The target is a bacterial PAAR repeat-containing protein.

Target sequence: MRAHIYEGDHTTARGTVADGIDGVGYNGRRMGYIGAPVTCPACGTTGRIGKNGERFEQDWYGKVPALEDDLCLCACNPKPRLLASQHEWTVD

Starting minibinder sequence: DAPEIPRLINRVRRLARAKGLRDFLRDAEAVQLFFLSIQGGSSGERAFEHLRRRLPNRKVRARAEELHRRGAPPMELARRLLEFIIREVERAQ

Here is the predicted structure of the unmutated complex.
């Protein structure tokens, strides 16, 4: 079970997910998606969310929702992982 | 209400995955997107149009249409539809 990621969630390198799916959200925050921008203070670049691991593929209005432990594809090596702020919404 | 709906979605997913019933997994995804669309500010009518078109199971789709026709609020529609889906998954195979 992997939690969904929201706009505003952080990475293991203290980065922040900077965009979400319009019209799809919970508790006032939009759901994050694969390809969403992620700021990264550790390397100073803006990364994008990349898939990590297998999943039941979802299509939310043309976007794939991001999951816990997905990667921040910034200049860091190794790539930071996304940290979920909640575990109410999960997927297998 | 909100904590109940995530729990019900996860129950559908567990049951459907255990039985290899992919159509029910898509039903669960459709209801999840419906709920999160309402929570994200989409209109009830637009969200329901998308729900109706995404539900692969004909019985589930008919139940959703009945609930909508009777004026069920979106959150109650989601809850009742998920309870119906759970019963359908338990009866399958």
């Amino acid at each position: 079970m992997r939690a969904h990621i929201y706009e505003g969630d952080h990475t293991t390198a203290r980065g922040t997910v900077a965009d979400g799916i319009d019209g799809v959200g919970y508790n006032g925050r939009r759901m994050g998606y694969i390809g969403a921008p992620v700021t990264c203070p550790a390397c100073g670049t803006t990364g994008r969310i990349g898939k990590n691991g297998e999943r039941f593929e979802q299509d939310w209005y043309g976007k794939v929702p991001a999951l816990e432990d997905d990667l921040c594809l910034c200049a860091c090596n190794p790539k930071p992982r996304l940290l979920a702020s909640q575990h109410e919404w999960t997927v297998d | 209400d909100a904590p109940e709906i995530p729990r019900l979605i996860n129950r559908v997913r567990r049951l459907a995955r255990a039985k290899g019933l992919r159509d029910f997994l898509r039903d669960a995804e459709a209801v999840q997107l419906f709920f999160l669309s309402i929570q994200g500010g989409s209109s009830g009518e637009r969200a329901f149009e998308h729900l109706r078109r995404r539900l692969p199971n004909r019985k589930v789709r008919a139940r959703a249409e009945e609930l909508h026709r009777r004026g069920a609020p979106p959150m109650e529609l989601a809850r009742r539809l998920l309870e119906f889906i759970i019963r359908e998954v338990e009866r399958a195979q």

Every structure and every change in binding described here is a computed prediction, and none has been measured.

## Trial 1: L36A

Compared with the template (the best design so far, here the starting one), the binder carrying L36A shows a loss of predicted affinity. On the binder's second helix, Leu36 lies against target Tyr26, Trp60 and Trp89, and its backbone hydrogen-bonds to that of target Gly25. Alanine keeps the backbone bond and the Trp60 contact but misses the other rings, and binder Phe35 also loses Tyr26. Leucine's reach across this aromatic surface probably matters.

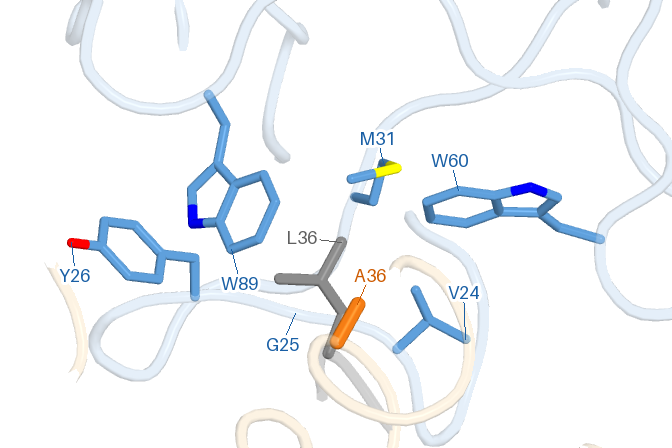
L36A, with the old side chain in gray, the new one in orange, and target residues including Gly25, Tyr26, Trp60 and Trp89 in blue. These views use one predicted model apiece and draw its polar contacts as dashes; a bond that most other predictions lack is treated as absent in the text.

## Trial 2: L25M

Set against the template, the L25M variant is about equal in computed binding. Leucine and methionine at this second-helix position both rest on target Phe56. One flexible hydrophobic side chain seems able to replace another of similar size, but with no advantage the template keeps leucine.

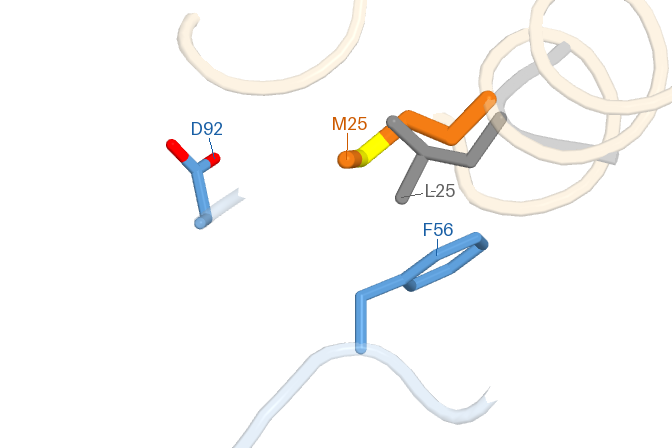
L25M beside target Phe56 and Asp92.

## Trial 3: Q32R

Q32R reads as a loss for predicted binding. Binder Gln32, in the second helix, hydrogen-bonds to target His4 and Gln58 and touches Trp60 and Trp89. Arginine holds His4 and Trp89 but gives up Gln58 and Trp60. Nearby, binder Arg26 and Glu29 lose their hydrogen bonds to the target backbone. New contacts from binder Leu33, Ser37 and Ser42 do not compensate, which suggests that the larger, charged side chain unsettles its surroundings.

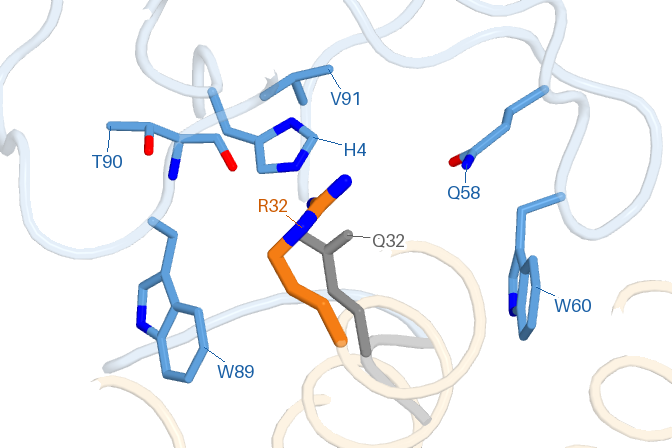
Q32R among target His4, Gln58, Trp60 and Trp89.

## Trial 4: R17H

The R17H mutant is expected to bind much as the template does. Arg17, on the binder's first helix, forms a salt bridge with target Asp92. Histidine replaces it with a hydrogen bond, while binder Asn10 gains a bond to the backbone of target Glu88. The exchange appears roughly even, and arginine stays.

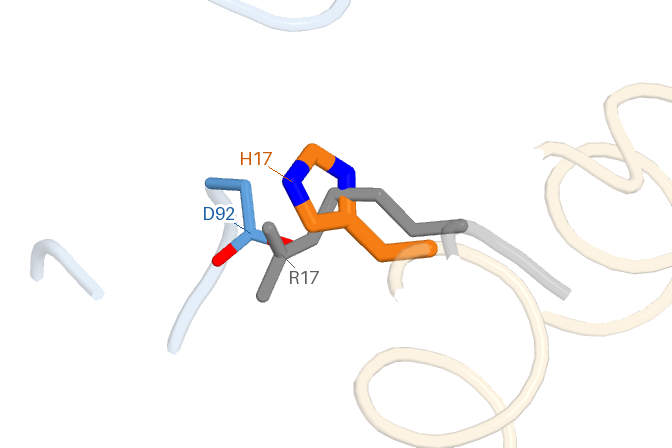
R17H opposite target Asp92.

## Trial 5: L25Y

Relative to the template, the binder carrying L25Y shows a large loss of predicted affinity. Tyrosine still meets target Phe56, but its neighbours rearrange: binder Arg17 contacts that ring in place of Arg26, and binder Glu29 loses its bond to the backbone of target Asp59. Since methionine is tolerated here, the likely problem is accommodating a bulky, rigid ring.

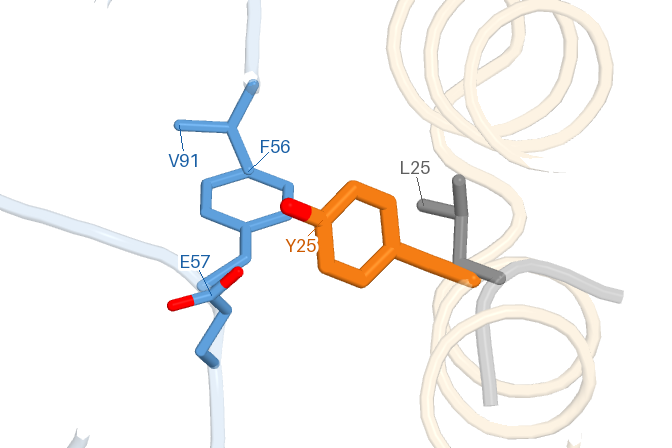
L25Y with target Phe56, Glu57 and Val91.

## Trial 6: Q32S

Next to the template, the Q32S variant has inferior modelled binding. Serine retains only the contact with target Trp60, losing glutamine's hydrogen bonds to His4 and Gln58 and its contact with Trp89. Binder Arg26 also lets go of the backbone of target Glu57. Serine is polar too, but is probably too short to span this site.

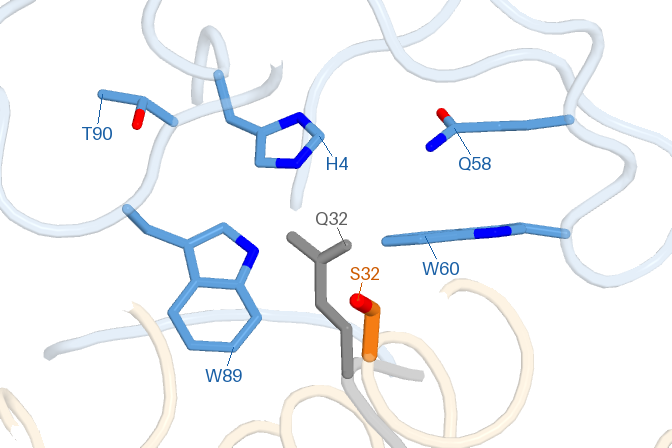
Q32S with target His4, Gln58, Trp60 and Trp89.

## Trial 7: S37A

S37A comes out as a gain for predicted binding and becomes part of the template. Ser37, on the binder's second helix, hydrogen-bonds to target Tyr61, whereas alanine sits against target Trp60, and the whole binder shifts its position. Binder Glu29 now reaches target Val91, binder Gln32 bonds to the backbone of target Thr90, and binder Leu33 meets target Met31.

In exchange, binder Ile9, Leu25 and Arg26 lose their contacts with target Trp89, Phe56 and Glu57, respectively. A small nonpolar group plausibly suits the tryptophan better than a hydroxyl does, though the benefit may come from the new seating as a whole.

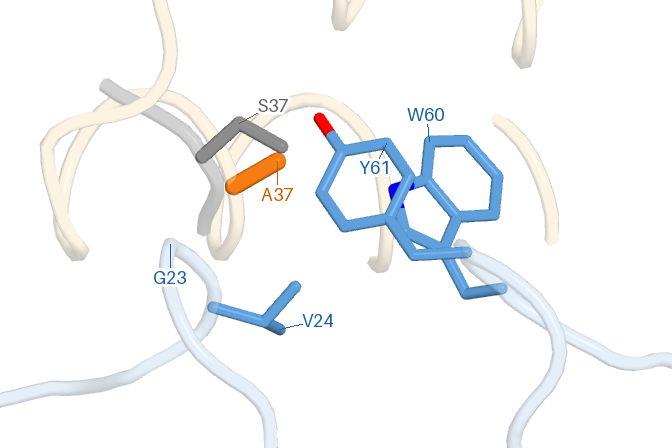
S37A near target Gly23, Val24, Trp60 and Tyr61.

## Trial 8: H50I

The H50I mutant is expected to bind far less tightly than the new template. His50, on the binder's third helix, lies against target Trp60 and Tyr61 and hydrogen-bonds to the Tyr61 backbone. Isoleucine touches the same residues but cannot make that bond. Hydrophobic contact alone seems insufficient, and histidine's polar nitrogens, its flat shape or both may be needed.

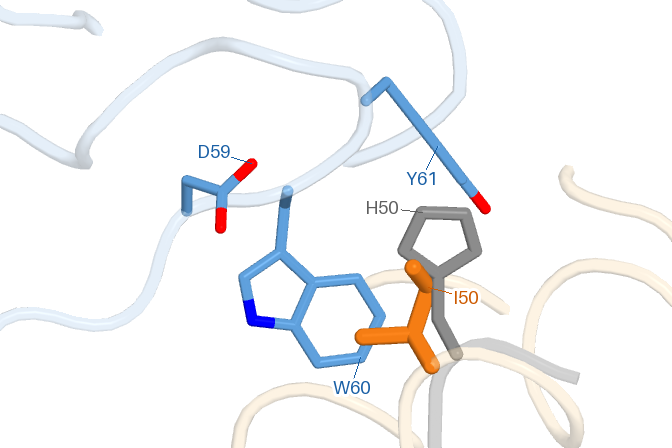
H50I beside target Asp59, Trp60 and Tyr61.

## Trial 9: L33V

Compared with the template, the binder carrying L33V shows a steep fall in computed affinity. From the second helix, Leu33 reaches target Met31 and Trp60, while the shorter valine touches Trp60 and Tyr61. Although some contacts form elsewhere, binder Glu29 loses target Val91, binder Ala37 trades Trp60 for Tyr61, and binder Ser42 loses its bond to Tyr61. Several contacts that arrive with S37A thus disappear, suggesting that leucine's length supports that arrangement. Valine's weaker preference for helices may add to the cost.

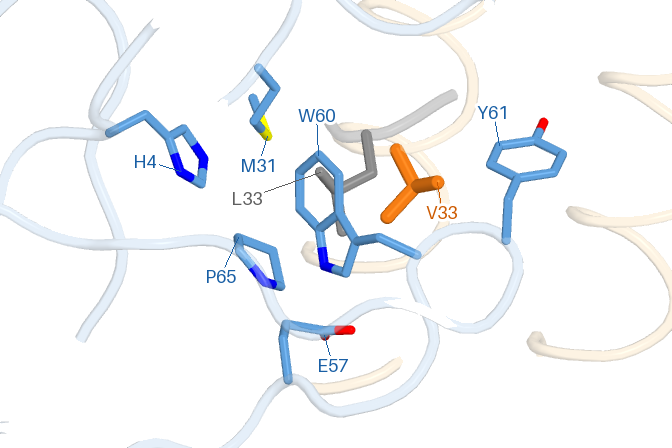
L33V among target Met31, Trp60, Tyr61 and Pro65.

## Trial 10: E29N

The E29N variant is hard to distinguish from the template in predicted binding. Either side chain at this second-helix position touches target Val91, so the negative charge appears dispensable. Binder Leu33 picks up target Pro65 and binder Leu36 picks up target Met31, with no evident benefit. The mutation is not kept.

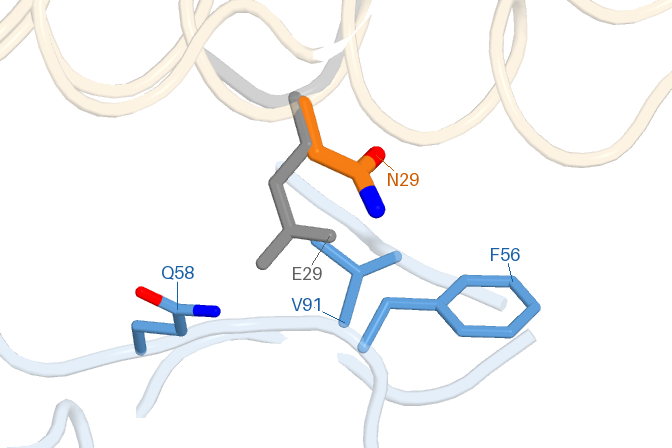
E29N with target Phe56, Gln58 and Val91.

## Trial 11: P6L

P6L counts as a gain for modelled binding and joins S37A in the template. Early in the binder's first helix, leucine contacts target Glu88 and Trp89, just as proline does, and binder Ala2 newly reaches target Tyr26. The larger hydrophobic side chain may cover Trp89 better, or removing proline's backbone constraint may let the start of the helix settle against the target. This trial cannot separate those explanations.

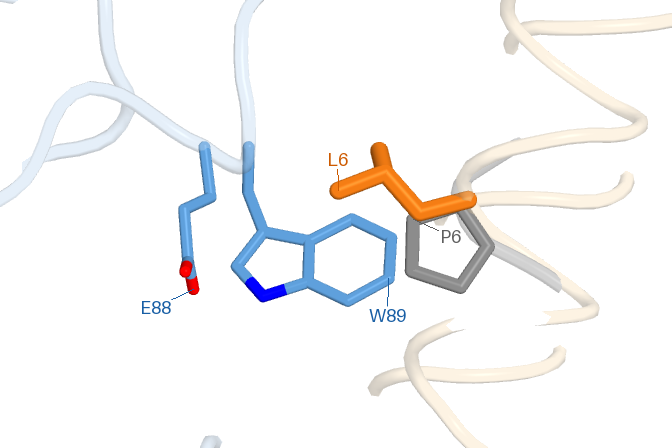
P6L beside target Glu88 and Trp89.

## Trial 12: Q32M

The Q32M mutant is predicted to bind about as well as the updated template. Binder Gln32 here touches target Trp89 and hydrogen-bonds to His4 and the Thr90 backbone. Methionine gives up the bonds but lies against both His4 and Trp89, while binder Phe35 loses target Tyr26. Close packing by a side chain of similar length can apparently stand in for the polar contacts. Glutamine stays.

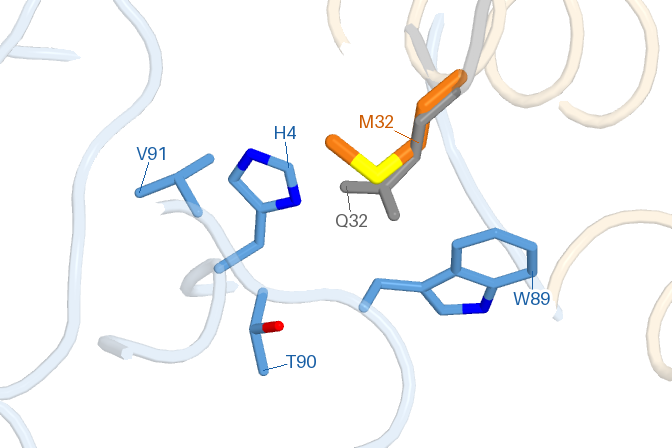
Q32M with target His4, Trp89 and Thr90.

## Trial 13: Q32L

Against the template, the binder carrying Q32L shows lower predicted affinity. Leucine keeps target Trp89 but engages neither His4 nor Thr90, and binder Ala2 and Leu6 lose target Tyr26 and Glu88, respectively. The contrast with methionine suggests that reach and shape count for more than hydrophobicity here. Leucine and serine both miss His4, while arginine reaches it but may be too large or too charged.

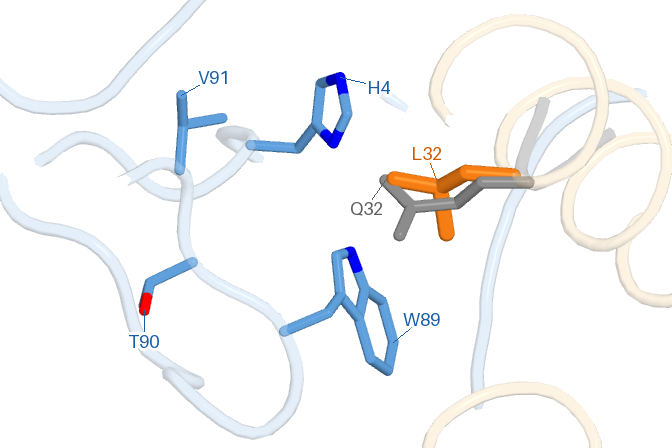
Q32L near target His4, Trp89, Thr90 and Val91.

## Trial 14: A37M

Set against the template, the A37M variant is far inferior in computed binding. Methionine contacts target Trp60 as alanine does, but Arg54, on the binder's third helix, loses its salt bridge to target Asp59. Taken with the earlier serine result, this points to a tight space suited to a small nonpolar group, where extra bulk may disturb neighbouring contacts.

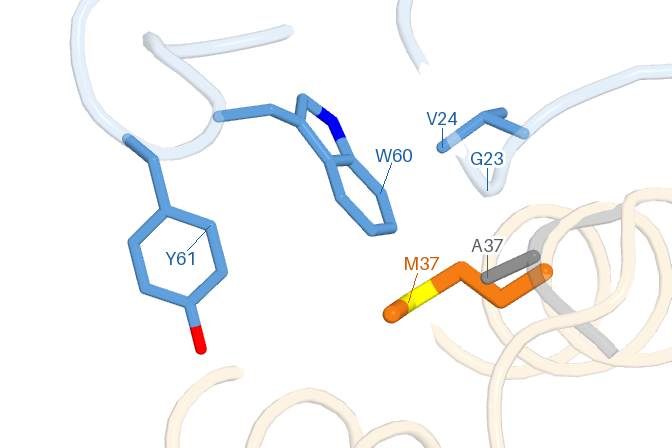
A37M with target Gly23, Val24, Trp60 and Tyr61.

## Trial 15: Q39N

Q39N looks like a non-event for predicted binding and is not adopted. At the end of the binder's second helix, glutamine and asparagine both rest against target Tyr26. That contact seems to tolerate shortening the amide side chain by one carbon.

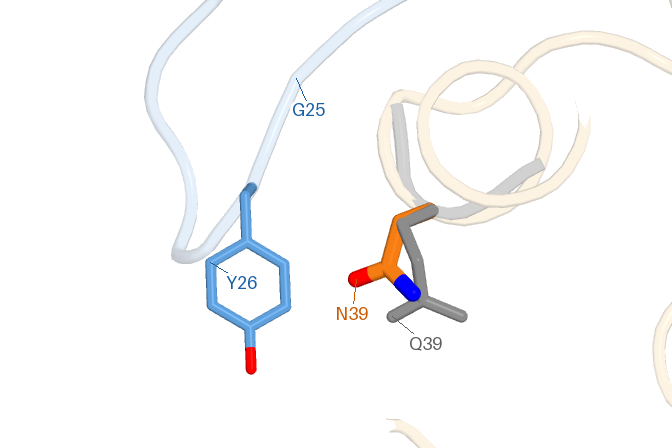
Q39N beside target Gly25 and Tyr26.

## Trial 16: A30L

The A30L mutant is expected to bind about as tightly as the template. Ala30, in the binder's second helix, only grazes target Trp60, whereas leucine lies against both Gln58 and Trp60. Binder Ala2, Gly40 and His50 also gain contacts, but binder Arg54 loses Trp60 and its bond to the backbone of target Asp59. The gains and losses may cancel, and alanine remains.

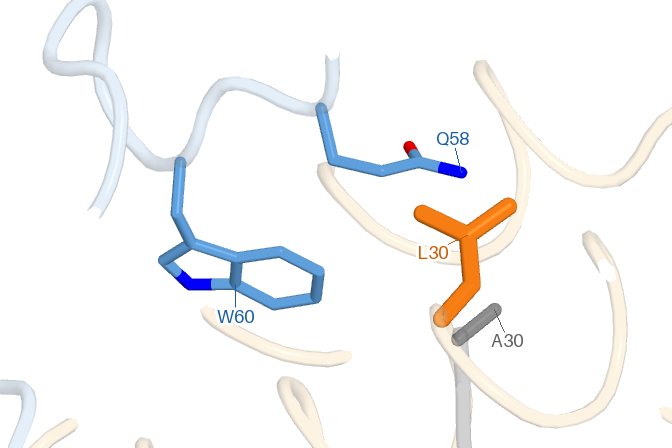
A30L with target Gln58 and Trp60.

## Trial 17: F34Y

Compared with the template, the binder carrying F34Y shows essentially no change in modelled affinity. Either ring at this second-helix position makes only glancing contact with target Trp60. The added hydroxyl finds no partner on the target, and phenylalanine is retained.

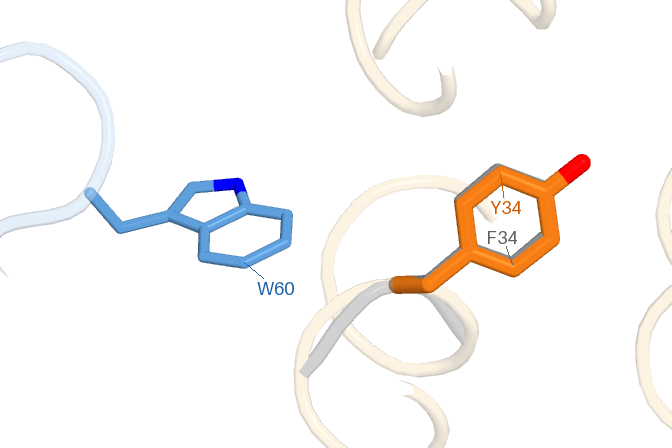
F34Y near target Trp60.

## Trial 18: R17H

Tried on the current template, the R17H variant is again about equal in predicted binding. Histidine touches and hydrogen-bonds to target Asp92 in place of arginine's salt bridge. The same result in two backgrounds suggests that a polar partner for Asp92 need not carry a full positive charge. Arginine stays.

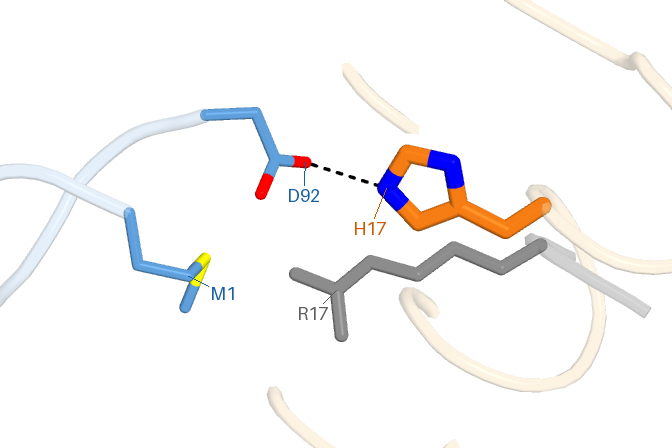
R17H with target Met1 and Asp92.

## The final design

The best design carries S37A and P6L, and its predicted binding is far better than that of the starting minibinder.

Final sequence: DAPEILRLINRVRRLARAKGLRDFLRDAEAVQLFFLAIQGGSSGERAFEHLRRRLPNRKVRARAEELHRRGAPPMELARRLLEFIIREVERAQ

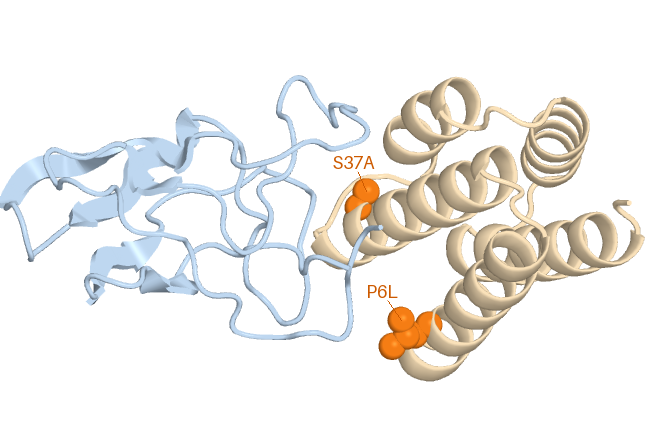
The final complex, with the target in pale blue, the binder in pale orange, and the side chains introduced by P6L and S37A as orange spheres.

## What this target wants from a binder

The predictions favor a binder fitted closely to the target's aromatic residues Tyr26, Trp60, Tyr61 and Trp89. The binder's second helix carries the core of that fit. It does best with leucine at positions 33 and 36, where shorter side chains lose reach, and with alanine at 37, where serine is poorer and methionine much poorer. Position 32 favors an uncharged, fairly long side chain, glutamine or methionine, that reaches both target His4 and Trp89.

On the flanking helices, the predictions favor leucine over proline at binder position 6, beside target Trp89, and histidine over isoleucine at 50, beside target Trp60 and Tyr61. The salt bridge from binder Arg54 to target Asp59 may also be worth preserving, although no trial mutates Arg54 directly.

Binder positions 17, 29, 30, 34 and 39 accept the substitutions tried without improving, and position 25, tested only in the starting design, accepts methionine but not tyrosine. The changes to avoid are trimming the central leucines, adding bulk at 25 or 37, putting arginine, serine or leucine at 32, and replacing His50 with an aliphatic residue such as isoleucine. New contacts alone are a poor guide to predicted affinity, since a mutation that makes them can also cost its neighbours theirs.